# Fitting a minibinder to glutathione peroxidase

How does a small helical protein grip a surface made largely of loops, where greasy side chains sit among lysines, hydroxyl groups and exposed backbone? This site on glutathione peroxidase posed that problem. Covering nonpolar surface is generally favorable, but polar groups that lose their water need new partners.

The target sequence: MTLSDFSINDTHGKHIPLSCFNGQVLLISNTASECSFTKQYAELEALHQRYYSEGLIVIGFPCNQFGKQEPKSNDEILDFCQKNYGVTFLLSEKINVNGVHADPLWQWVTEEKPGIFATTQIKWNFSKFLIDRNGKVVGRYGPLTQPKKLSTHIEELLKQ

The starting binder, 63 residues long: QSEEEREIVIDDMIVEVFGPLDPPRFAAIREKHPGLSDEEVVEKFRAIQRKRLFALLRKLAGQ

Co-folded model of the target and the binder:
């Protein structure tokens, strides 16, 4: 399976086949608007702004599975992110990332790039994955890794 | 860079070894330091867990 086999829905329920991003680099993250890590929204936006014209696509996936820190509706999530952090990158509808109802894209990325101790489960809000221009999962980063630290790897992928 | 890659691995090991980042883990820091921003709480948490991780790794290596 590759990135092009998957699709998502945006915050308004619009279907987006990920094949529309073929040839681009993707940075995806599970997000929560009531989390202590919400400064990462601004850092993700900074990466989006800096690298969008070079082929970086940033997608945030709101998720309520960690500490129940994303209780808002999709419209409220979008409004909050735009008003408080100036988010212009794509946000999906709220999804699960772990368990039997996990979004198929997240099941795939976690299996393609397990954690350090070979576990697949997402451990908290603001886990991040990098997917290269060929639709291959090439990086997994935990919640303590600030998005700004990904710039070097993103630049390497963009040059390929 | 390789130093950035090492820091990323260390941060990911903290999460993998010490488990989920539930609100109680941050509550102790906030209680001791009630004026800290969310970012400052996360940075203190990160520093504390980094010390714990290296102590554990030294113990496992017999040092």
């Amino acid at each position: 399976m590759t990135l092009s086999d998957f699709s998502i829905n945006d915050t308004h329920g619009k279907h987006i086949p990920l094949s529309c991003f073929n040839g681009q680099v993707l940075l995806i993250s599970n997000t929560a608007s009531e989390c202590s890590f919400t400064k990462q929204y601004a850092e993700l936006e900074a990466l989006h702004q800096r690298y969008y014209s070079e082929g970086l696509i940033v997608i945030g996936f709101p998720c309520n599975q960690f500490g129940k820190q994303e209780p808002k509706s999709n419209d409220e999530i979008l409004d909050f992110c735009q008003k408080n952090y100036g988010v212009t990158f794509l946000l999906s509808e709220k999804i699960n990332v772990n368990g039997v109802h996990a979004d198929p894209l997240w099941q795939w990325v976690t299996e393609e790039k397990p954690g350090i101790f070979a576990t697949t489960q997402i451990k908290w809000n603001f886990s991040k994955f990098l997917i290269d221009r060929n639709g291959k999962v090439v990086g997994r980063y935990g919640p303590l890794t600030q998005p700004k630290k990904l710039s070097t790897h993103i630049e390497e992928l963009l040059k390929q | 860079q390789s130093e950035e890659e090492r820091e990323i691995v260390i941060d990911d090991m903290i999460v993998e070894v010490f488990g989920p980042l539930d609100p109680p883990r941050f509550a102790a820091i906030r209680e001791k330091h009630p004026g800290l921003s969310d970012e400052e709480v996360v940075e203190k948490f990160r520093a504390i867990q980094r010390k714990r991780l290296f102590a554990l790794l030294r113990k496992l290596a017999g040092q």

Every structure and binding outcome described here was predicted by computation, and none was measured. A script chose each mutation and applied it to the best design so far, called the parent.

## 1. F45R

In the binder's second helix, F45 rested against the target's L144. Replacing it with arginine was predicted to weaken binding. The mutant could not be placed reliably on the target, so any explanation is tentative, but a charged group is probably a poor substitute for a ring beside leucine.

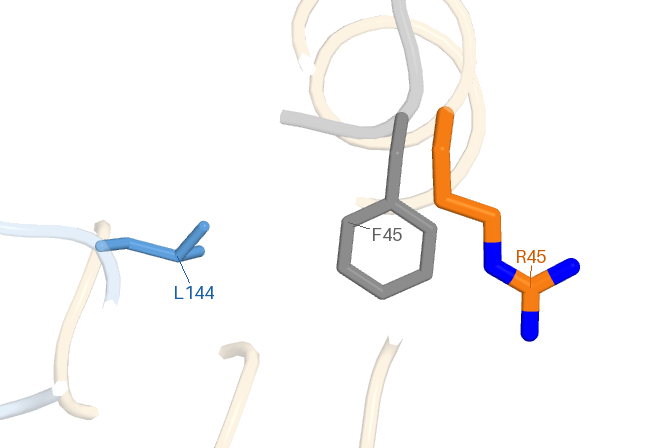
F45R beside target L144, with the old side chain in gray, the new one in orange and the target in blue. The close-ups each come from a single predicted structure, whose polar contacts are dashed; the discussion ignores those that don't recur across predictions.

## 2. D12E

D12, in the binder's first helix, touched target I116 and hydrogen-bonded to the backbone of target G142. Lengthening it to glutamate left computed binding about level, and the parent stayed. E12 kept the hydrogen bond while trading I116 for target Y141, which suggests that either acid could do the job.

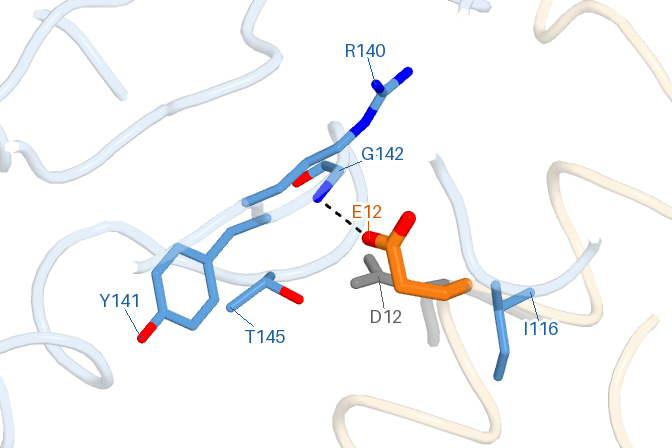
D12E with target I116, Y141 and G142 among the surrounding residues.

## 3. D22F

This mutation put phenylalanine in place of a first-helix aspartate that lay against target W124. Computed binding went up, and the mutant became the parent.

F22 reached target F37, W124 and P143, a cluster of rings that probably suited an aromatic side chain better than a carboxylate. The gain came even though binder P20 lost touch with W124, and binder L21 with both F37 and W124.

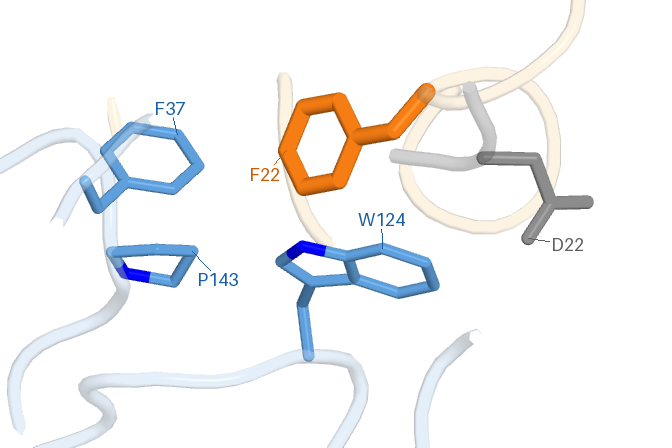
D22F among target F37, W124 and P143.

## 4. R30Y

Farther along the first helix, R30 made a hydrogen bond to target S36. Tyrosine here brought a predicted gain and was carried forward.

Y30 bonded to the same serine. Binder V42 gained contact with S36 too, while binder D12 and F22 drew away from target Y141 and P143, respectively. A stiffer, neutral side chain may have supplied the bond at less cost than a flexible arginine.

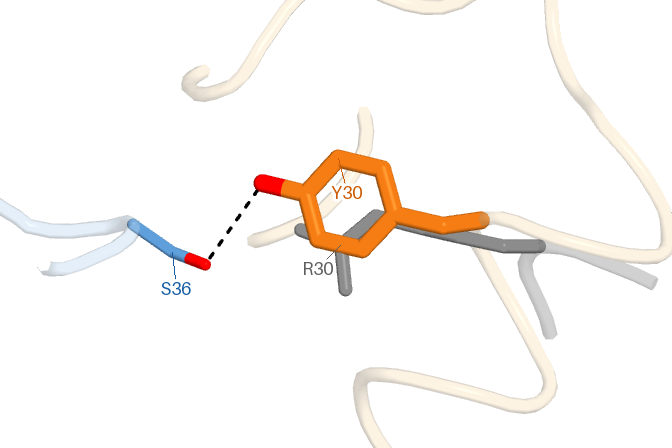
R30Y next to target S36.

## 5. V15M

The first helix's V15 nestled against target K123, P143 and L144. With methionine there, the design was expected to be a weaker binder, so valine stayed.

M15 kept K123 and P143 but exchanged L144 for target W124. Binder E16 gained a hydrogen bond to the backbone of target F117. However, binder R46 lost its bond to the L144 backbone, resting against that residue instead and approaching the like charge of target K149. The longer side chain may have nudged the interface out of register.

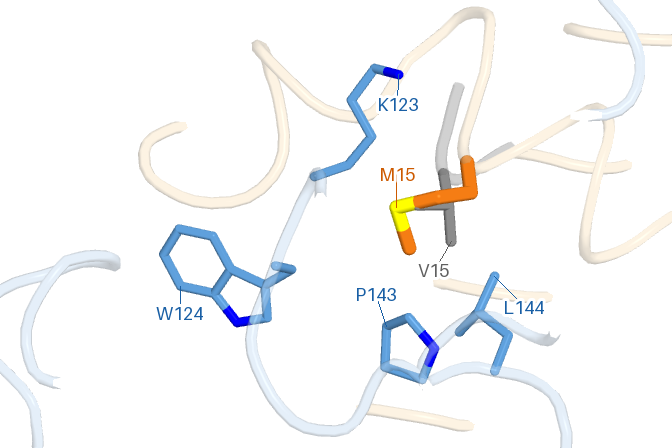
V15M with target K123, W124, P143 and L144.

## 6. G19H

G19, in the first helix, only grazed target K123. The histidine mutant scored above the parent in predicted binding and replaced it. H19 lay against the lysine, with no contact changes elsewhere. The ring likely filled space that glycine, having no side chain, had left empty.

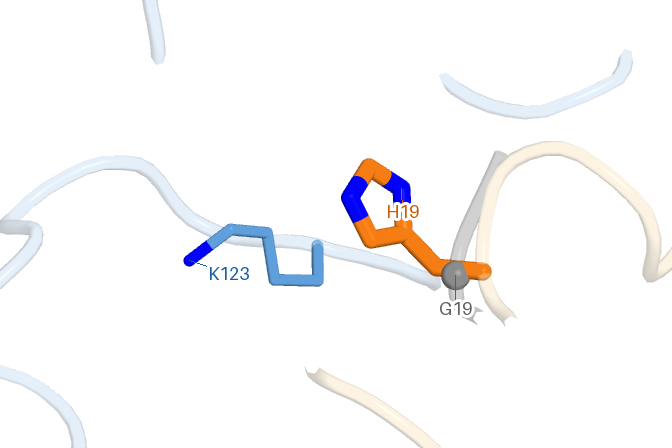
G19H alongside target K123.

## 7. E16Y

Tyrosine replaced the first helix's E16, which touched target I116, F117 and K123, hydrogen-bonded to target T119 and formed a salt bridge with K123. Computed binding went down, and the mutation was dropped.

Y16 touched I116, F117 and T119 but made neither polar link. Binder D12 also lost its bond to target G142, and binder M13 and V17 parted from F117. Apparently a ring could not make up for the carboxylate's partnerships.

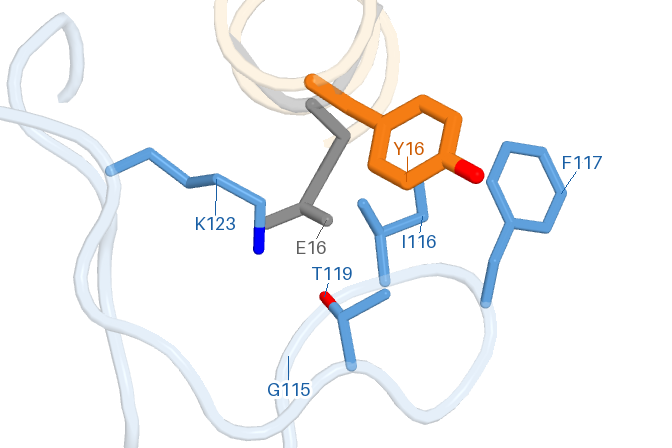
E16Y with target G115, I116, F117, T119 and K123.

## 8. E16R

The same glutamate, with its links to target T119 and K123, was next changed to arginine. The predicted loss was large.

R16 touched target I116 and F117 and hydrogen-bonded to the I116 backbone, but both original polar links vanished, and binder M13 and V17 again left F117. Both substitutions removed the acid. Arginine also brought positive charge toward a lysine, which may explain its steeper fall.

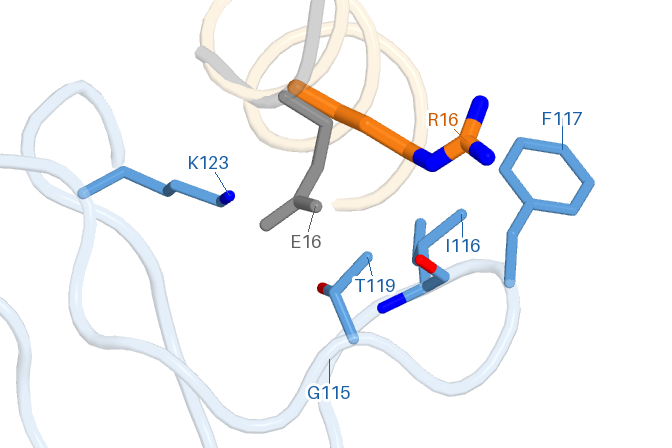
E16R shown against target G115, I116, F117, T119 and K123.

## 9. V17I

V17 leaned on target F117 from the first helix, and isoleucine enlarged it by one carbon. Predicted binding was essentially unchanged, so valine remained. I17 met the same ring, and the extra carbon seemingly found nothing more to cover.

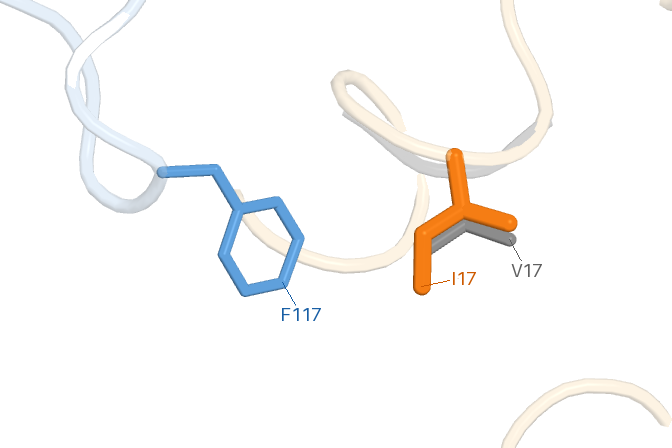
V17I beside target F117.

## 10. F26W

Tryptophan took the place of F26, a first-helix residue in contact with target S36 and F37. This mutant scored below the parent in the predictions and was set aside.

W26 kept both partners, and binder I8 gained contact with target K149, so the contacts do not explain the loss. The larger ring may simply have fitted less comfortably.

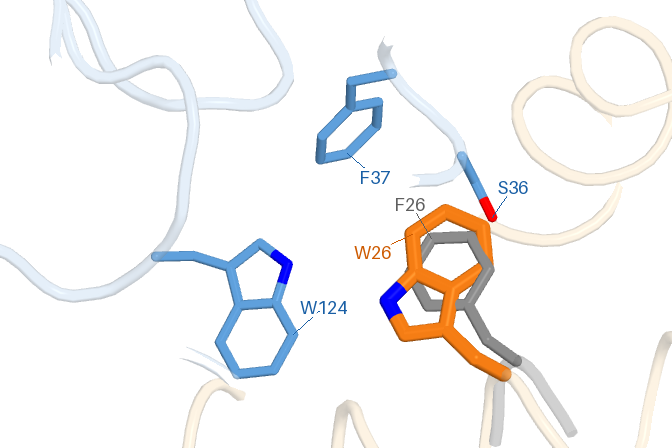
F26W near target S36, F37 and W124.

## 11. D11P

D11, which sat against target L144 from within the first helix, became proline. Computed binding dropped sharply, and no dependable model of the complex emerged. Proline lacks the backbone NH needed for helical hydrogen bonding, so it may have distorted the helix, although losing the aspartate could also have mattered.

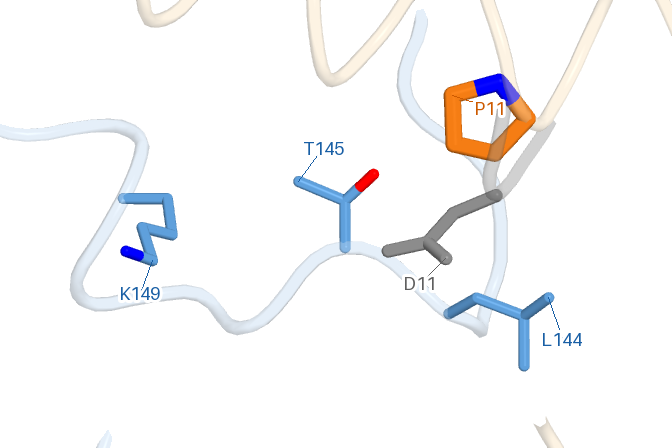
D11P with target L144, T145 and K149.

## 12. D12Y

Binder D12, still touching target I116 and bonded to the backbone of target G142, was changed to tyrosine. This was predicted to weaken binding greatly.

The bound arrangement was too uncertain to assign contacts. Since glutamate had been tolerated, the position plausibly needed a carboxylate for the backbone bond, or lacked room for a ring.

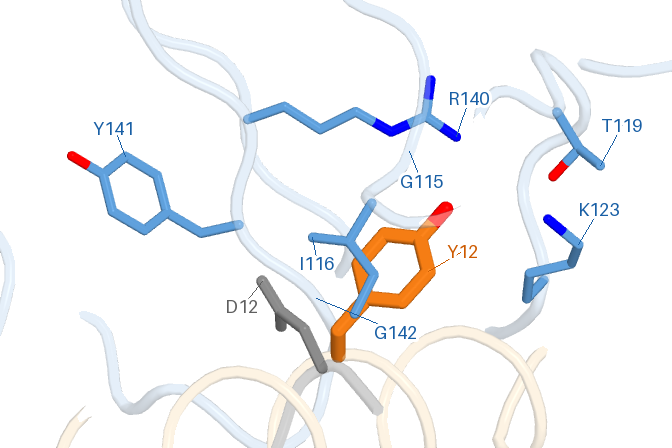
D12Y laid onto the parent's pose, with nearby target residues including I116, Y141 and G142.

## 13. D11Y

Tyrosine was also tried in place of binder D11, the neighbor of target L144. The result was expected to be a far weaker binder, and its placement on the target was unresolved.

Tyrosine does not break helices as proline does. Taken together, the two mutants hint that aspartate's small size or charge mattered here, though its contact with a leucine does not reveal why.

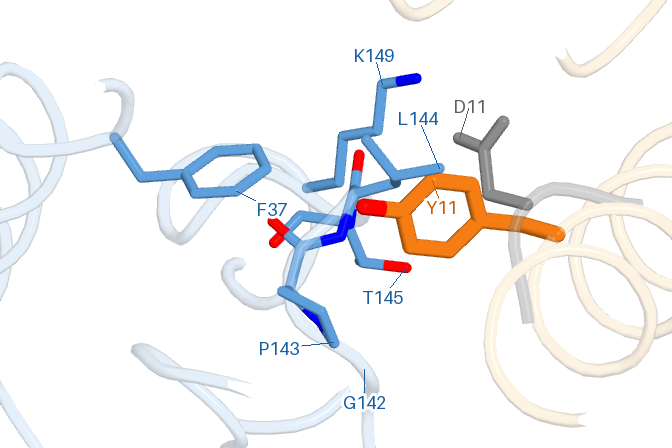
D11Y superimposed on the parent's pose, with target P143, L144, T145 and K149 among the residues drawn.

## 14. V42Q

In the second helix, V42 fitted against target S36 and F37. Swapping it for glutamine produced a large predicted loss.

Q42 still touched F37 and made a hydrogen bond to the S36 backbone. Other contacts appeared too, including a bond from binder H19 to the backbone of target K123. But binder Y30 lost its bond to S36, binder E16 lost its bond to target T119, and binder V15 left K123. The longer, polar side chain probably disturbed more than its new bond could repay.

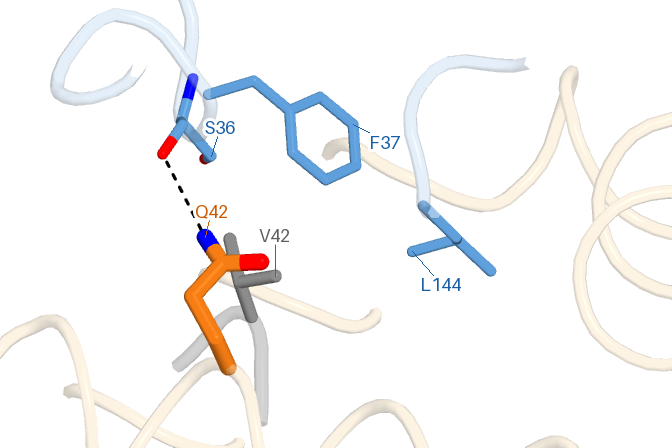
V42Q with target S36, F37 and L144.

## 15. F45N

Binder F45, still resting on target L144, was shortened to asparagine. Computed binding fell, and the parent was kept.

N45 made no consistent contact with the target. Among other shifts, neighboring R46 lost its hydrogen bond to the L144 backbone, and binder D12 and V15 slipped off target I116 and K123, respectively. Like the arginine mutant, this result points to a need for nonpolar bulk beside the leucine.

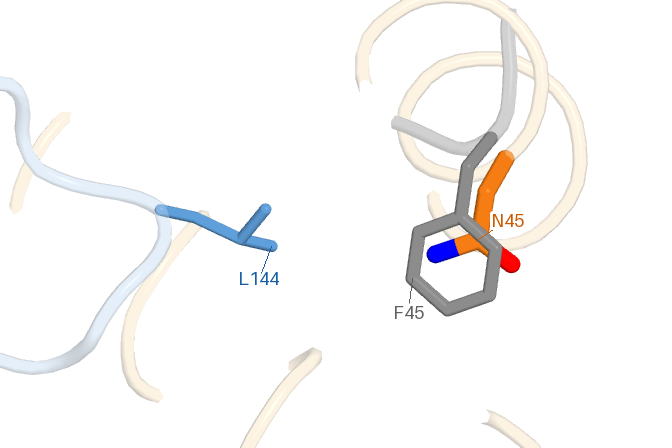
F45N opposite target L144.

## 16. Q1F

Q1, in the loop at the binder's N-terminus, touched target T152. Mutating it to phenylalanine made no appreciable difference to predicted binding, and the change was not kept. F1 found no lasting partner, suggesting that this end of the chain contributed little.

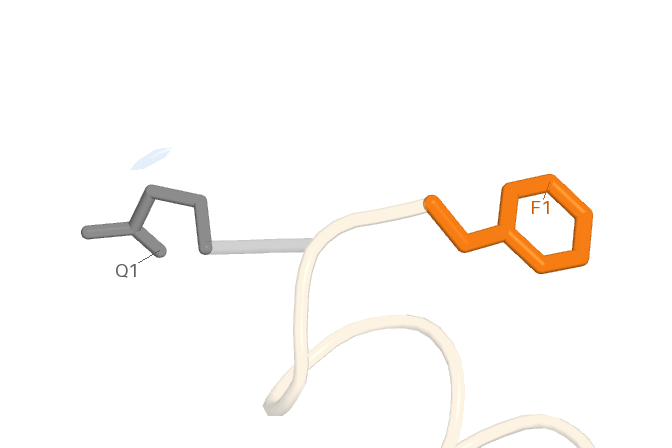
Q1F with the old binder laid onto the new pose and no target residue close enough to draw.

## The resulting design

The best design was mutant 6, which carried D22F, R30Y and G19H. Its computed binding was far above that of the starting design, and its interface was modelled with confidence.

Its sequence: QSEEEREIVIDDMIVEVFHPLFPPRFAAIYEKHPGLSDEEVVEKFRAIQRKRLFALLRKLAGQ

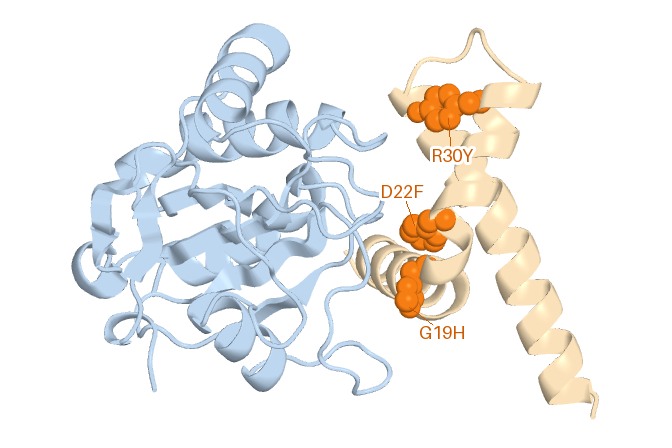
The whole final complex, with the target in pale blue, the binder in pale orange and the side chains from G19H, D22F and R30Y as orange spheres.

## What this target wants from a binder

The predictions favored rings at three binder positions: phenylalanine at 22 against target W124, histidine at 19 against target K123, and tyrosine at 30 offering a hydrogen bond to target S36. They also favored closely fitted nonpolar side chains, with binder V15 and F45 on target L144, and binder F26 and V42 on target S36 and F37.

Acids appeared to carry much of the rest. The models preferred glutamate at binder position 16 for target K123 and T119, either acid at 12 for the backbone of target G142, and aspartate at 11. Binder positions 1 and 17 each tolerated the one change tried, without benefit.

The predictions argued against replacing those acids with tyrosine, reversing the charge at 16, putting proline at 11, enlarging 15 or 26, and making 42 or 45 polar. Added bulk was favored only where it found a suitable partner and left the existing hydrogen bonds and salt bridges intact.